The starting design is a nanobody directed at a bacterial DUF1653 domain-containing protein. Both chains are numbered sequentially, not by an antibody scheme.

Target: MTETEARALATHRHYKGGLYRVIGVARHSETEEAMIVYEHLWPHERGLWVRPAAMFNETLADGTPRFAPLDIPL

Starting design: QVQLVESGGGLVQAGGSLRLSCTASGRTSSIDDMAWFRQAPGKEREFLATVNWRGGSTYYMDSVKGRFTISRDKGKNTVYLQMDSLKPEDTAVYYCTASKHHDDDRIYWGQGTQVTVSS

Computed backbone of the complex, before any changes:
């Protein structure tokens, strides 16, 4: 899919510039840890991924979000 | 697995330019993106720019956007960082990285190349 098509679907941008769509939140069946279910849209092949919510929502050392919500100003 | 060798670092005056190169060898068929990071003394490692290996799309941090250009030559398994309008603040060790997936934190690192920008 093109970047323009992906931006129309995306909910987040990864700090390396990739576009992603959060599908929902699940719980890990063994640990009950909250898991973000998300789709990689662009610039590579689409794929479905899972990551602990704490890790998905973290900020990098310079204050940059690992996954920035796209509807936040600036 | 994958070995990365950087070159092109050195001493340059403020306002000058350098071109860094990073050549990948080994099991390179699974590389999804290559990127540049830097680390100045006493500071944490900073992501600068990435290029998607197959499609060639690029992304830049605002601190280097417009001054640095990342590119790749798939035939040579090489990524480049053209650095223009260099500032003393750009002084750092520059690291090349390669990843299997765009959001993968398990990435291969080169040994780094020193860039020193004097006023």
């Amino acid at each position: 899919m093109t970047e323009t098509e992906a931006r129309a679907l995306a909910t987040h941008r990864h700090y390396k510039g990739g576009l992603y769509r959060v599908i929902g939140v699940a719980r890990h069946s063994e640990t009950e840890e909250a898991m973000i279910v998300y789709e990689h849209l662009w610039p590579h092949e689409r794929g479905l991924w899972v990551r602990p919510a704490a890790m998905f929502n973290e900020t990098l050392a310079d204050g940059t979000p690992r996954f920035a919500p796209l509807d936040i100003p600036l | 697995q994958v070995q990365l060798v950087e070159s092109g670092g050195g001493l340059v005056q403020a306002g000058g330019s350098l071109r860094l190169s990073c050549t990948a060898s080994g099991r390179t068929s699974s590389i999804d993106d290559m990127a540049w990071f830097r680390q100045a003394p006493g500071k944490e490692r900073e992501f600068l720019a990435t290029v998607n290996w197959r499609g060639g799309s690029t992304y830049y941090m605002d601190s280097v956007k417009g001054r640095f250009t990342i590119s790749r030559d798939k035939g040579k398994n090489t990524v480049y960082l053209q650095m223009d309008s260099l500032k003393p603040e750009d002084t750092a060790v520059y690291y090349c990285t390669a990843s299997k997936h765009h959001d993968d934190d398990r990435i291969y690192w080169g040994q780094g190349t020193q860039v020193t920008v004097s006023s």

The nanobody sits on a patch of target strands and loops. Its CDR1 reaches target K16 and H44, while CDR2 lies across R13, K16, G17 and W42 to H44. CDR3 fits against target H14, G18, Y20, Y38, H40 and W49 and pairs its aspartates with R51 and R66. Framework F47 rests on target Y15 and K16.

All structures and shifts in binding are computed, and none is confirmed by experiment. Each trial is built on and compared with the reference, the best design so far, which stays in place unless a replacement is stated.

## Trial 1: Y59N/D105L

Relative to the starting design, Y59N/D105L makes the predicted interaction much weaker. In the reference, Y59 of CDR2 lies against target R13, K16 and G17, and D105 of CDR3 forms salt bridges with target R51 and R66. The changes remove a ring and a charge, but the variant cannot be placed reliably, and neither can be blamed individually.

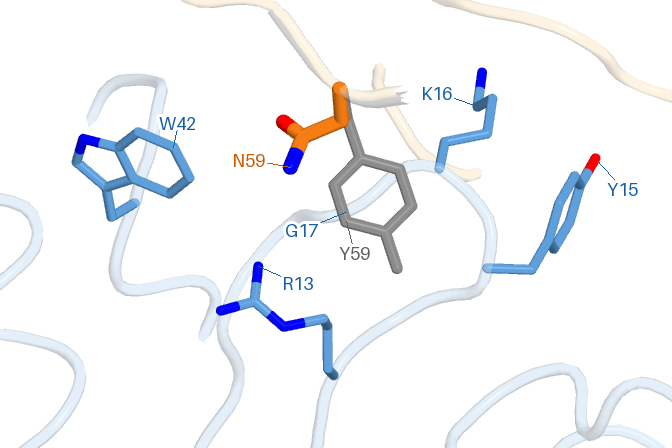
Y59N overlaid on the reference pose near target R13, K16 and G17, with the old side chain gray, the new one orange and target residues blue. These views use one predicted model apiece and draw its polar contacts as dashes; only those that persist from model to model count as bonds in the text.

## Trial 2: Y59M

With Y59M, predicted affinity falls. Methionine is hydrophobic but flexible, and may cover target R13, K16 and G17 less well than the flat tyrosine ring. This remains an inference, since the variant's position on the target is uncertain.

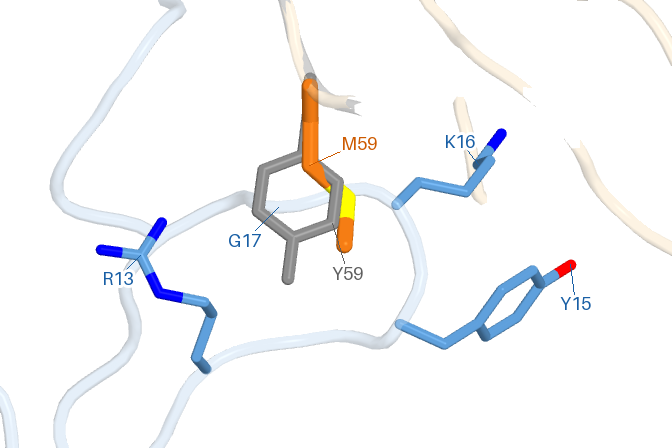
Y59M overlaid on the reference pose beside target R13, K16 and G17.

## Trial 3: D103Y

D103Y is predicted to be strongly affinity-lowering. In CDR3, D103 nestles against target H14 and Y20, hydrogen-bonds to Y38, and holds R51 through a salt bridge and its own backbone. No dependable pose emerges for tyrosine, which is probably too bulky here and cannot balance the arginine's charge.

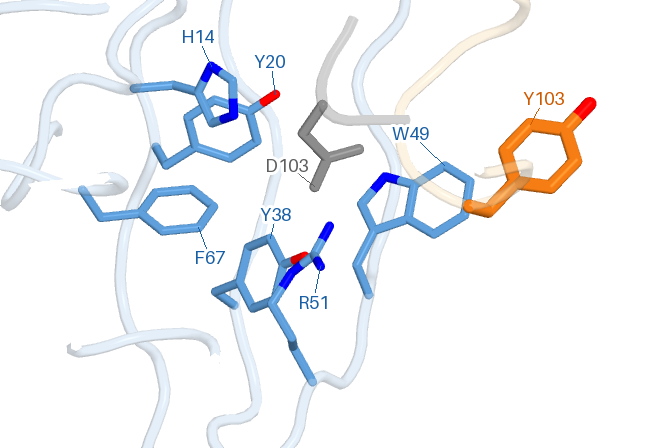
D103Y overlaid on the reference pose among target H14, Y20, Y38 and R51.

## Trial 4: D33Y/D105E

If D33Y/D105E is made, binding is expected to be much poorer. The first change removes the CDR1 salt bridge to target K16, while the second keeps the charge facing target R51 and R66 but lengthens its reach. The complex is too uncertain to show new contacts, and the changes' effects cannot be separated.

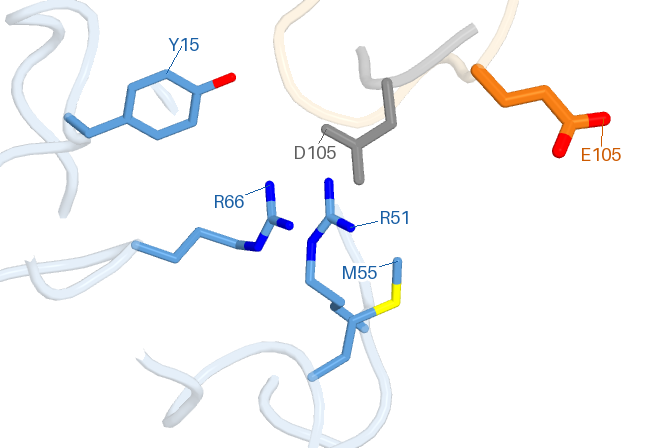
D105E overlaid on the reference pose near target R51 and R66.

## Trial 5: D33L

For D33L, the computed verdict is strongly unfavorable. Leucine is close to aspartate in size but offers nothing to the ammonium group of target K16. Although the variant has no trustworthy pose, this single change suggests that the salt bridge matters, which may also account for trial 4.

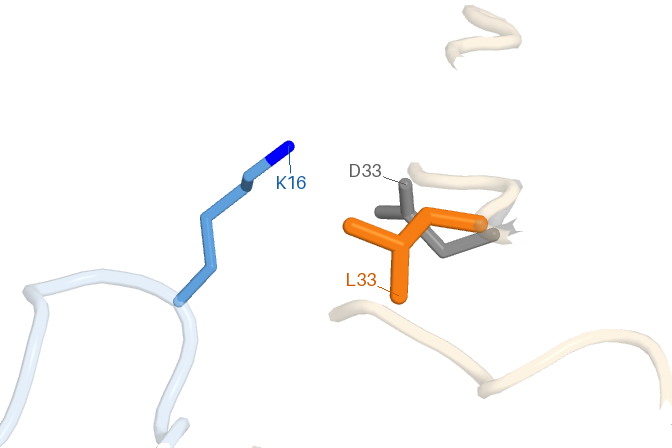
D33L overlaid on the reference pose next to target K16.

## Trial 6: T50E

Relative to the reference, T50E makes the modelled interaction much weaker. T50 of CDR2 sits against target K16, so an acid might seem a natural partner. The variant's pose is unresolved, but glutamate may be too long for the space, and binder D33 already pairs with that lysine.

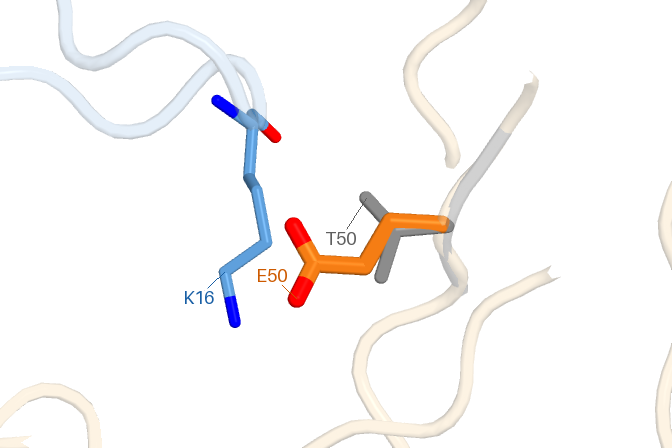
T50E overlaid on the reference pose next to target K16.

## Trial 7: S57F

With S57F, predicted affinity rises. The CDR2 serine touches only target W42, whereas phenylalanine also covers G17 and P43, plausibly adding useful nonpolar contact. Binder D33 settles against target K16, and N52 leaves target P43. Framework E44 and E46 approach target D62, the latter close enough for possible repulsion. This variant becomes the reference.

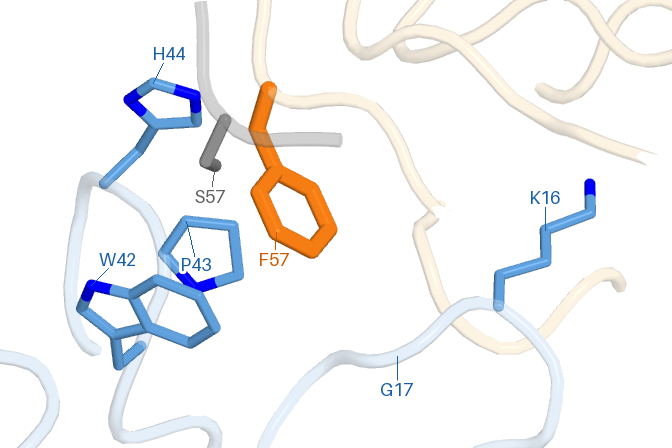
S57F beside target G17, W42 and P43.

## Trial 8: D104Q

D104Q is predicted to be strongly affinity-lowering. D104 of CDR3 only grazes target K16, and the variant cannot be positioned with confidence, so direct contacts do not explain the loss. The aspartate may shape the loop or complement the positive charge nearby.

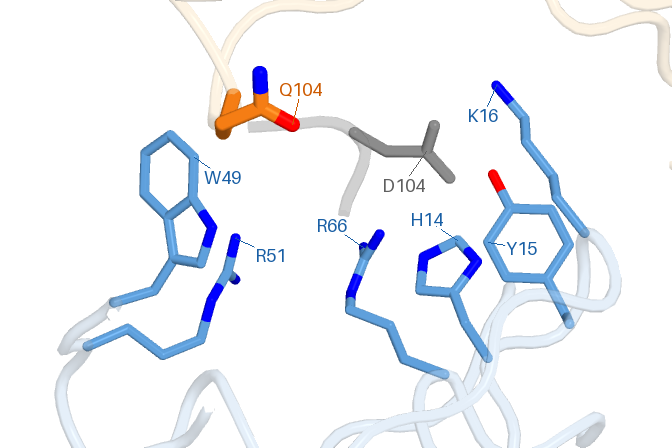
D104Q overlaid on the reference pose near target K16, R51 and R66.

## Trial 9: N52F

If N52F is made, binding is expected to be better. In the current reference, this CDR2 asparagine hydrogen-bonds to target H44. Phenylalanine gives up that bond and lies against K16, P43 and H44, while binder H102 also meets target H44. Broad contact with the proline and histidine rings appears to outweigh the polar bond. N52F is carried forward.

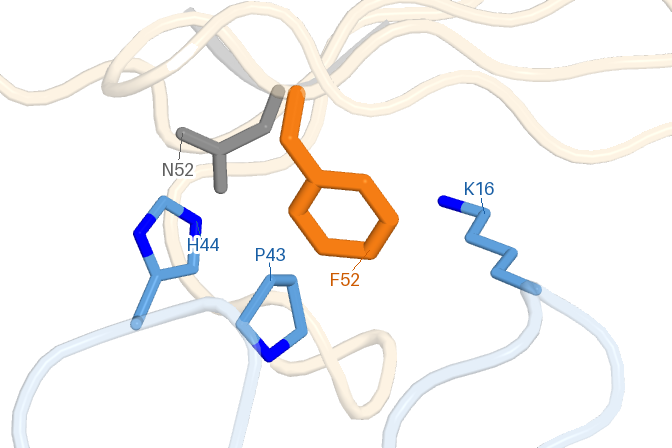
N52F against target K16, P43 and H44.

## Trial 10: G55S

For G55S, the computed verdict is favorable. The CDR2 glycine makes no consistent contact, whereas serine hydrogen-bonds to target H44 through its backbone and side chain. Binder D32 and R54 also gain hydrogen bonds to that histidine, suggesting a better-organized polar rim. In exchange, binder D32 nears the like-charged target E45, F57 leaves target P43, and H102 loses contacts with target H40 and H44. G55S joins the reference.

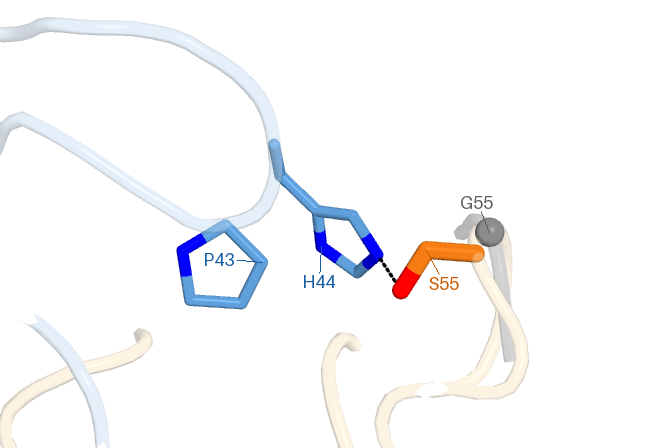
G55S beside target P43 and H44.

## Trial 11: F57S

Relative to the reference, F57S makes the predicted interaction neither stronger nor weaker. Both side chains touch only target W42, so the ring's earlier advantage seems to have faded as CDR2 changed. Binder D104 gains contact with target H14, and D32 moves away from target E45, but the S55 side-chain bond to target H44 and the D103 backbone bond to target R51 are lost. The reference keeps F57.

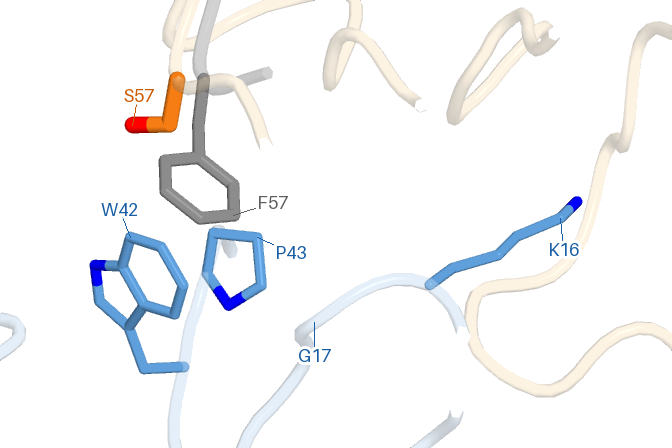
F57S near target W42 and P43.

## Trial 12: F52L/S99I

With F52L/S99I, predicted affinity falls sharply. Leucine replaces the ring lying on target K16, P43 and H44, and isoleucine adds branched bulk where S99 of CDR3 just brushes K16. Lost ring contact or crowding of the lysine could be responsible, but the pose is uncertain and neither change is tested alone.

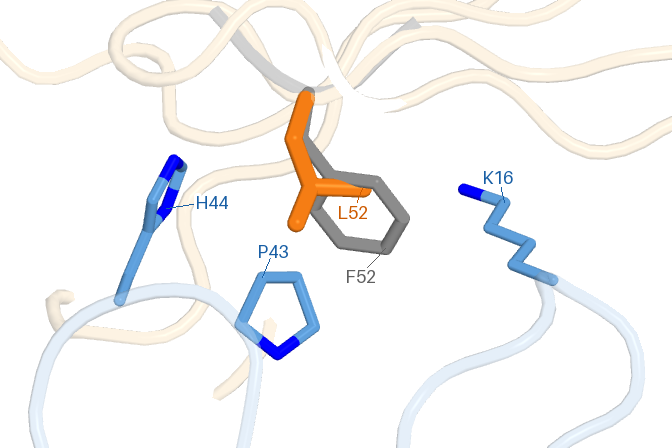
F52L overlaid on the reference pose near target K16, P43 and H44.

## Trial 13: F57N/D105P

F57N/D105P is predicted to be affinity-enhancing. N57 keeps the contact with target W42, while P105 gives up the salt bridge to target R51 and only skims R51 and R66. Binder T50 and H102 gain hydrogen bonds to target K16, and F52 shifts from K16 to G17. Binder S55 loses its side-chain bond to target H44, and Y59 leaves target Y15.

Proline may stiffen CDR3 helpfully, but neither change can be credited alone. An acid at binder position 105 is evidently dispensable in this setting. Both changes enter the reference.

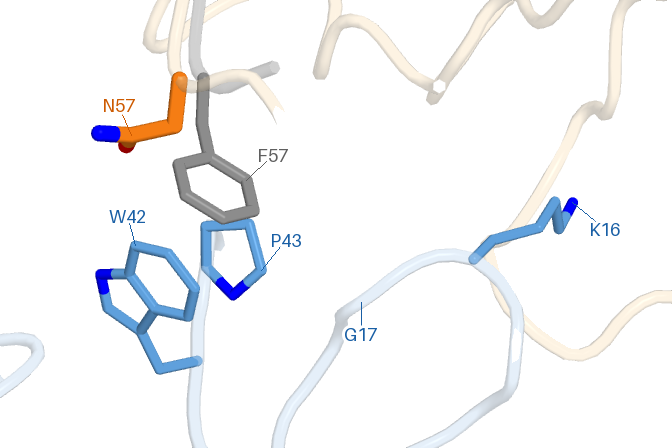
F57N near target K16, G17 and W42.

## Trial 14: T50S/N57K

If T50S/N57K is made, binding is expected to be much poorer. S50 still touches target K16 and bonds to its backbone, and K57 still meets target W42, so local contacts explain little. Farther away, binder R54 loses its backbone bond to target H44 and its salt bridge with E45, although binder E46 withdraws from target D62. The missing methyl group or the added charge may unsettle CDR2.

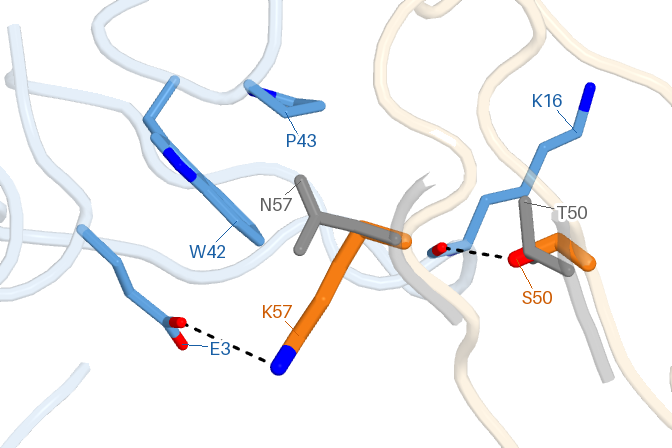
T50S/N57K near target K16, W42 and P43.

## Trial 15: S55R

For S55R, the computed verdict is unfavorable. Arginine keeps the backbone hydrogen bond to target H44 and adds packing against it, so the contacts do not account for the decline. A long, charged side chain next to binder R54 may cost more than that packing returns.

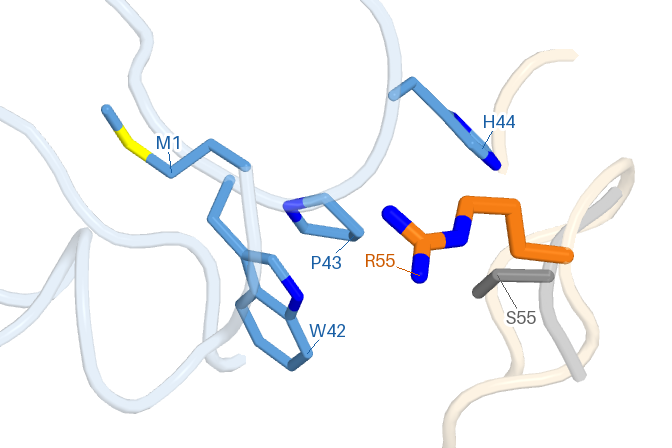
S55R beside target P43 and H44.

## Trial 16: D103R

Relative to the reference, D103R makes the modelled interaction much weaker. By now D103 hydrogen-bonds to target H14 and Y38, touches Y20 and F67, and pairs with R51 and R66. No credible pose is found for arginine, which would bring positive charge toward those arginines. As with tyrosine, the site appears to need a short acid.

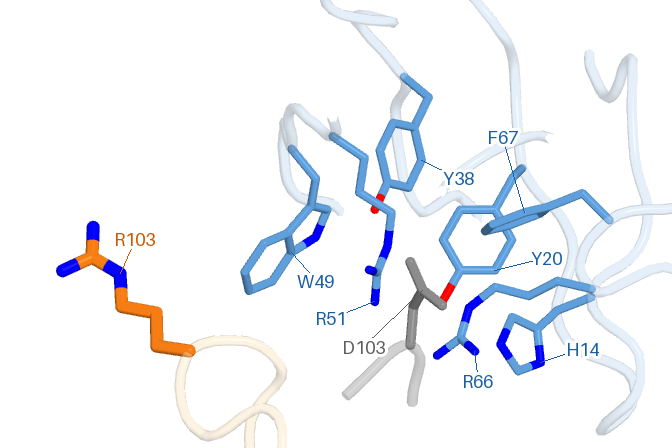
D103R overlaid on the reference pose among target H14, Y38, R51 and R66.

## Trial 17: D32T

With D32T, predicted affinity falls. D32 of CDR1 hydrogen-bonds to target H44 despite lying near the acidic E45, whereas threonine scarcely reaches the histidine. Binder R54 also loses its hydrogen bonds to target H44, and T50 its bond to the K16 backbone. New contacts from binder H102 to target Y20, H40 and H44 apparently do not compensate, nor does removing the like charge.

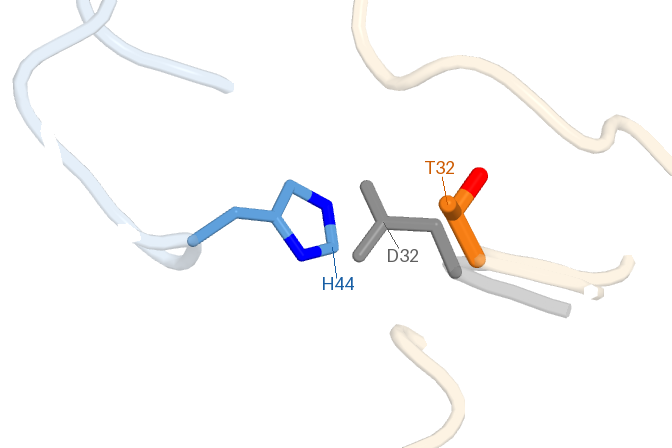
D32T next to target H44.

## The resulting design

The best design overall comes from trial 13. It differs from the start by N52F/G55S/S57N/D105P, has a confidently modelled interface, and is predicted to bind much more strongly.

Final design: QVQLVESGGGLVQAGGSLRLSCTASGRTSSIDDMAWFRQAPGKEREFLATVFWRSGNTYYMDSVKGRFTISRDKGKNTVYLQMDSLKPEDTAVYYCTASKHHDDPRIYWGQGTQVTVSS

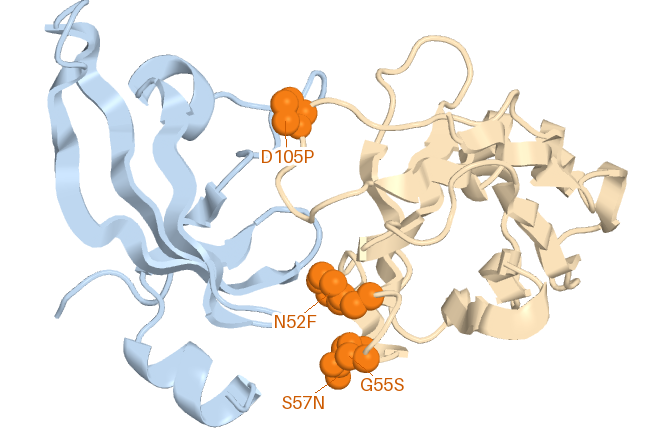
The whole final complex, with the target pale blue, the binder pale orange and the side chains that differ from the start as orange spheres.

## What the target favors

The predictions favor a short acid at binder position 103, facing target R51 and R66, with neighboring H102 fitted against target G18 and Y20. D104 is worth keeping despite its sparse contacts. Around target K16, they favor an acid at binder position 33, a compact threonine at 50 and an aromatic ring at 59.

At the target's P43 and H44 loop, they favor phenylalanine at binder position 52 and a small serine at 55, with D32 and R54 supplying hydrogen bonds. Binder position 57 accepts serine, phenylalanine or asparagine against target W42, and the benefit of a ring depends on context. Proline at 105 is supported only together with N57.

The predictions argue against replacing the binder's acids at 32, 33, 103 or 104, removing the ring at 59, or placing glutamate at 50 or arginine at 55. The paired changes F52L/S99I and T50S/N57K are also best avoided.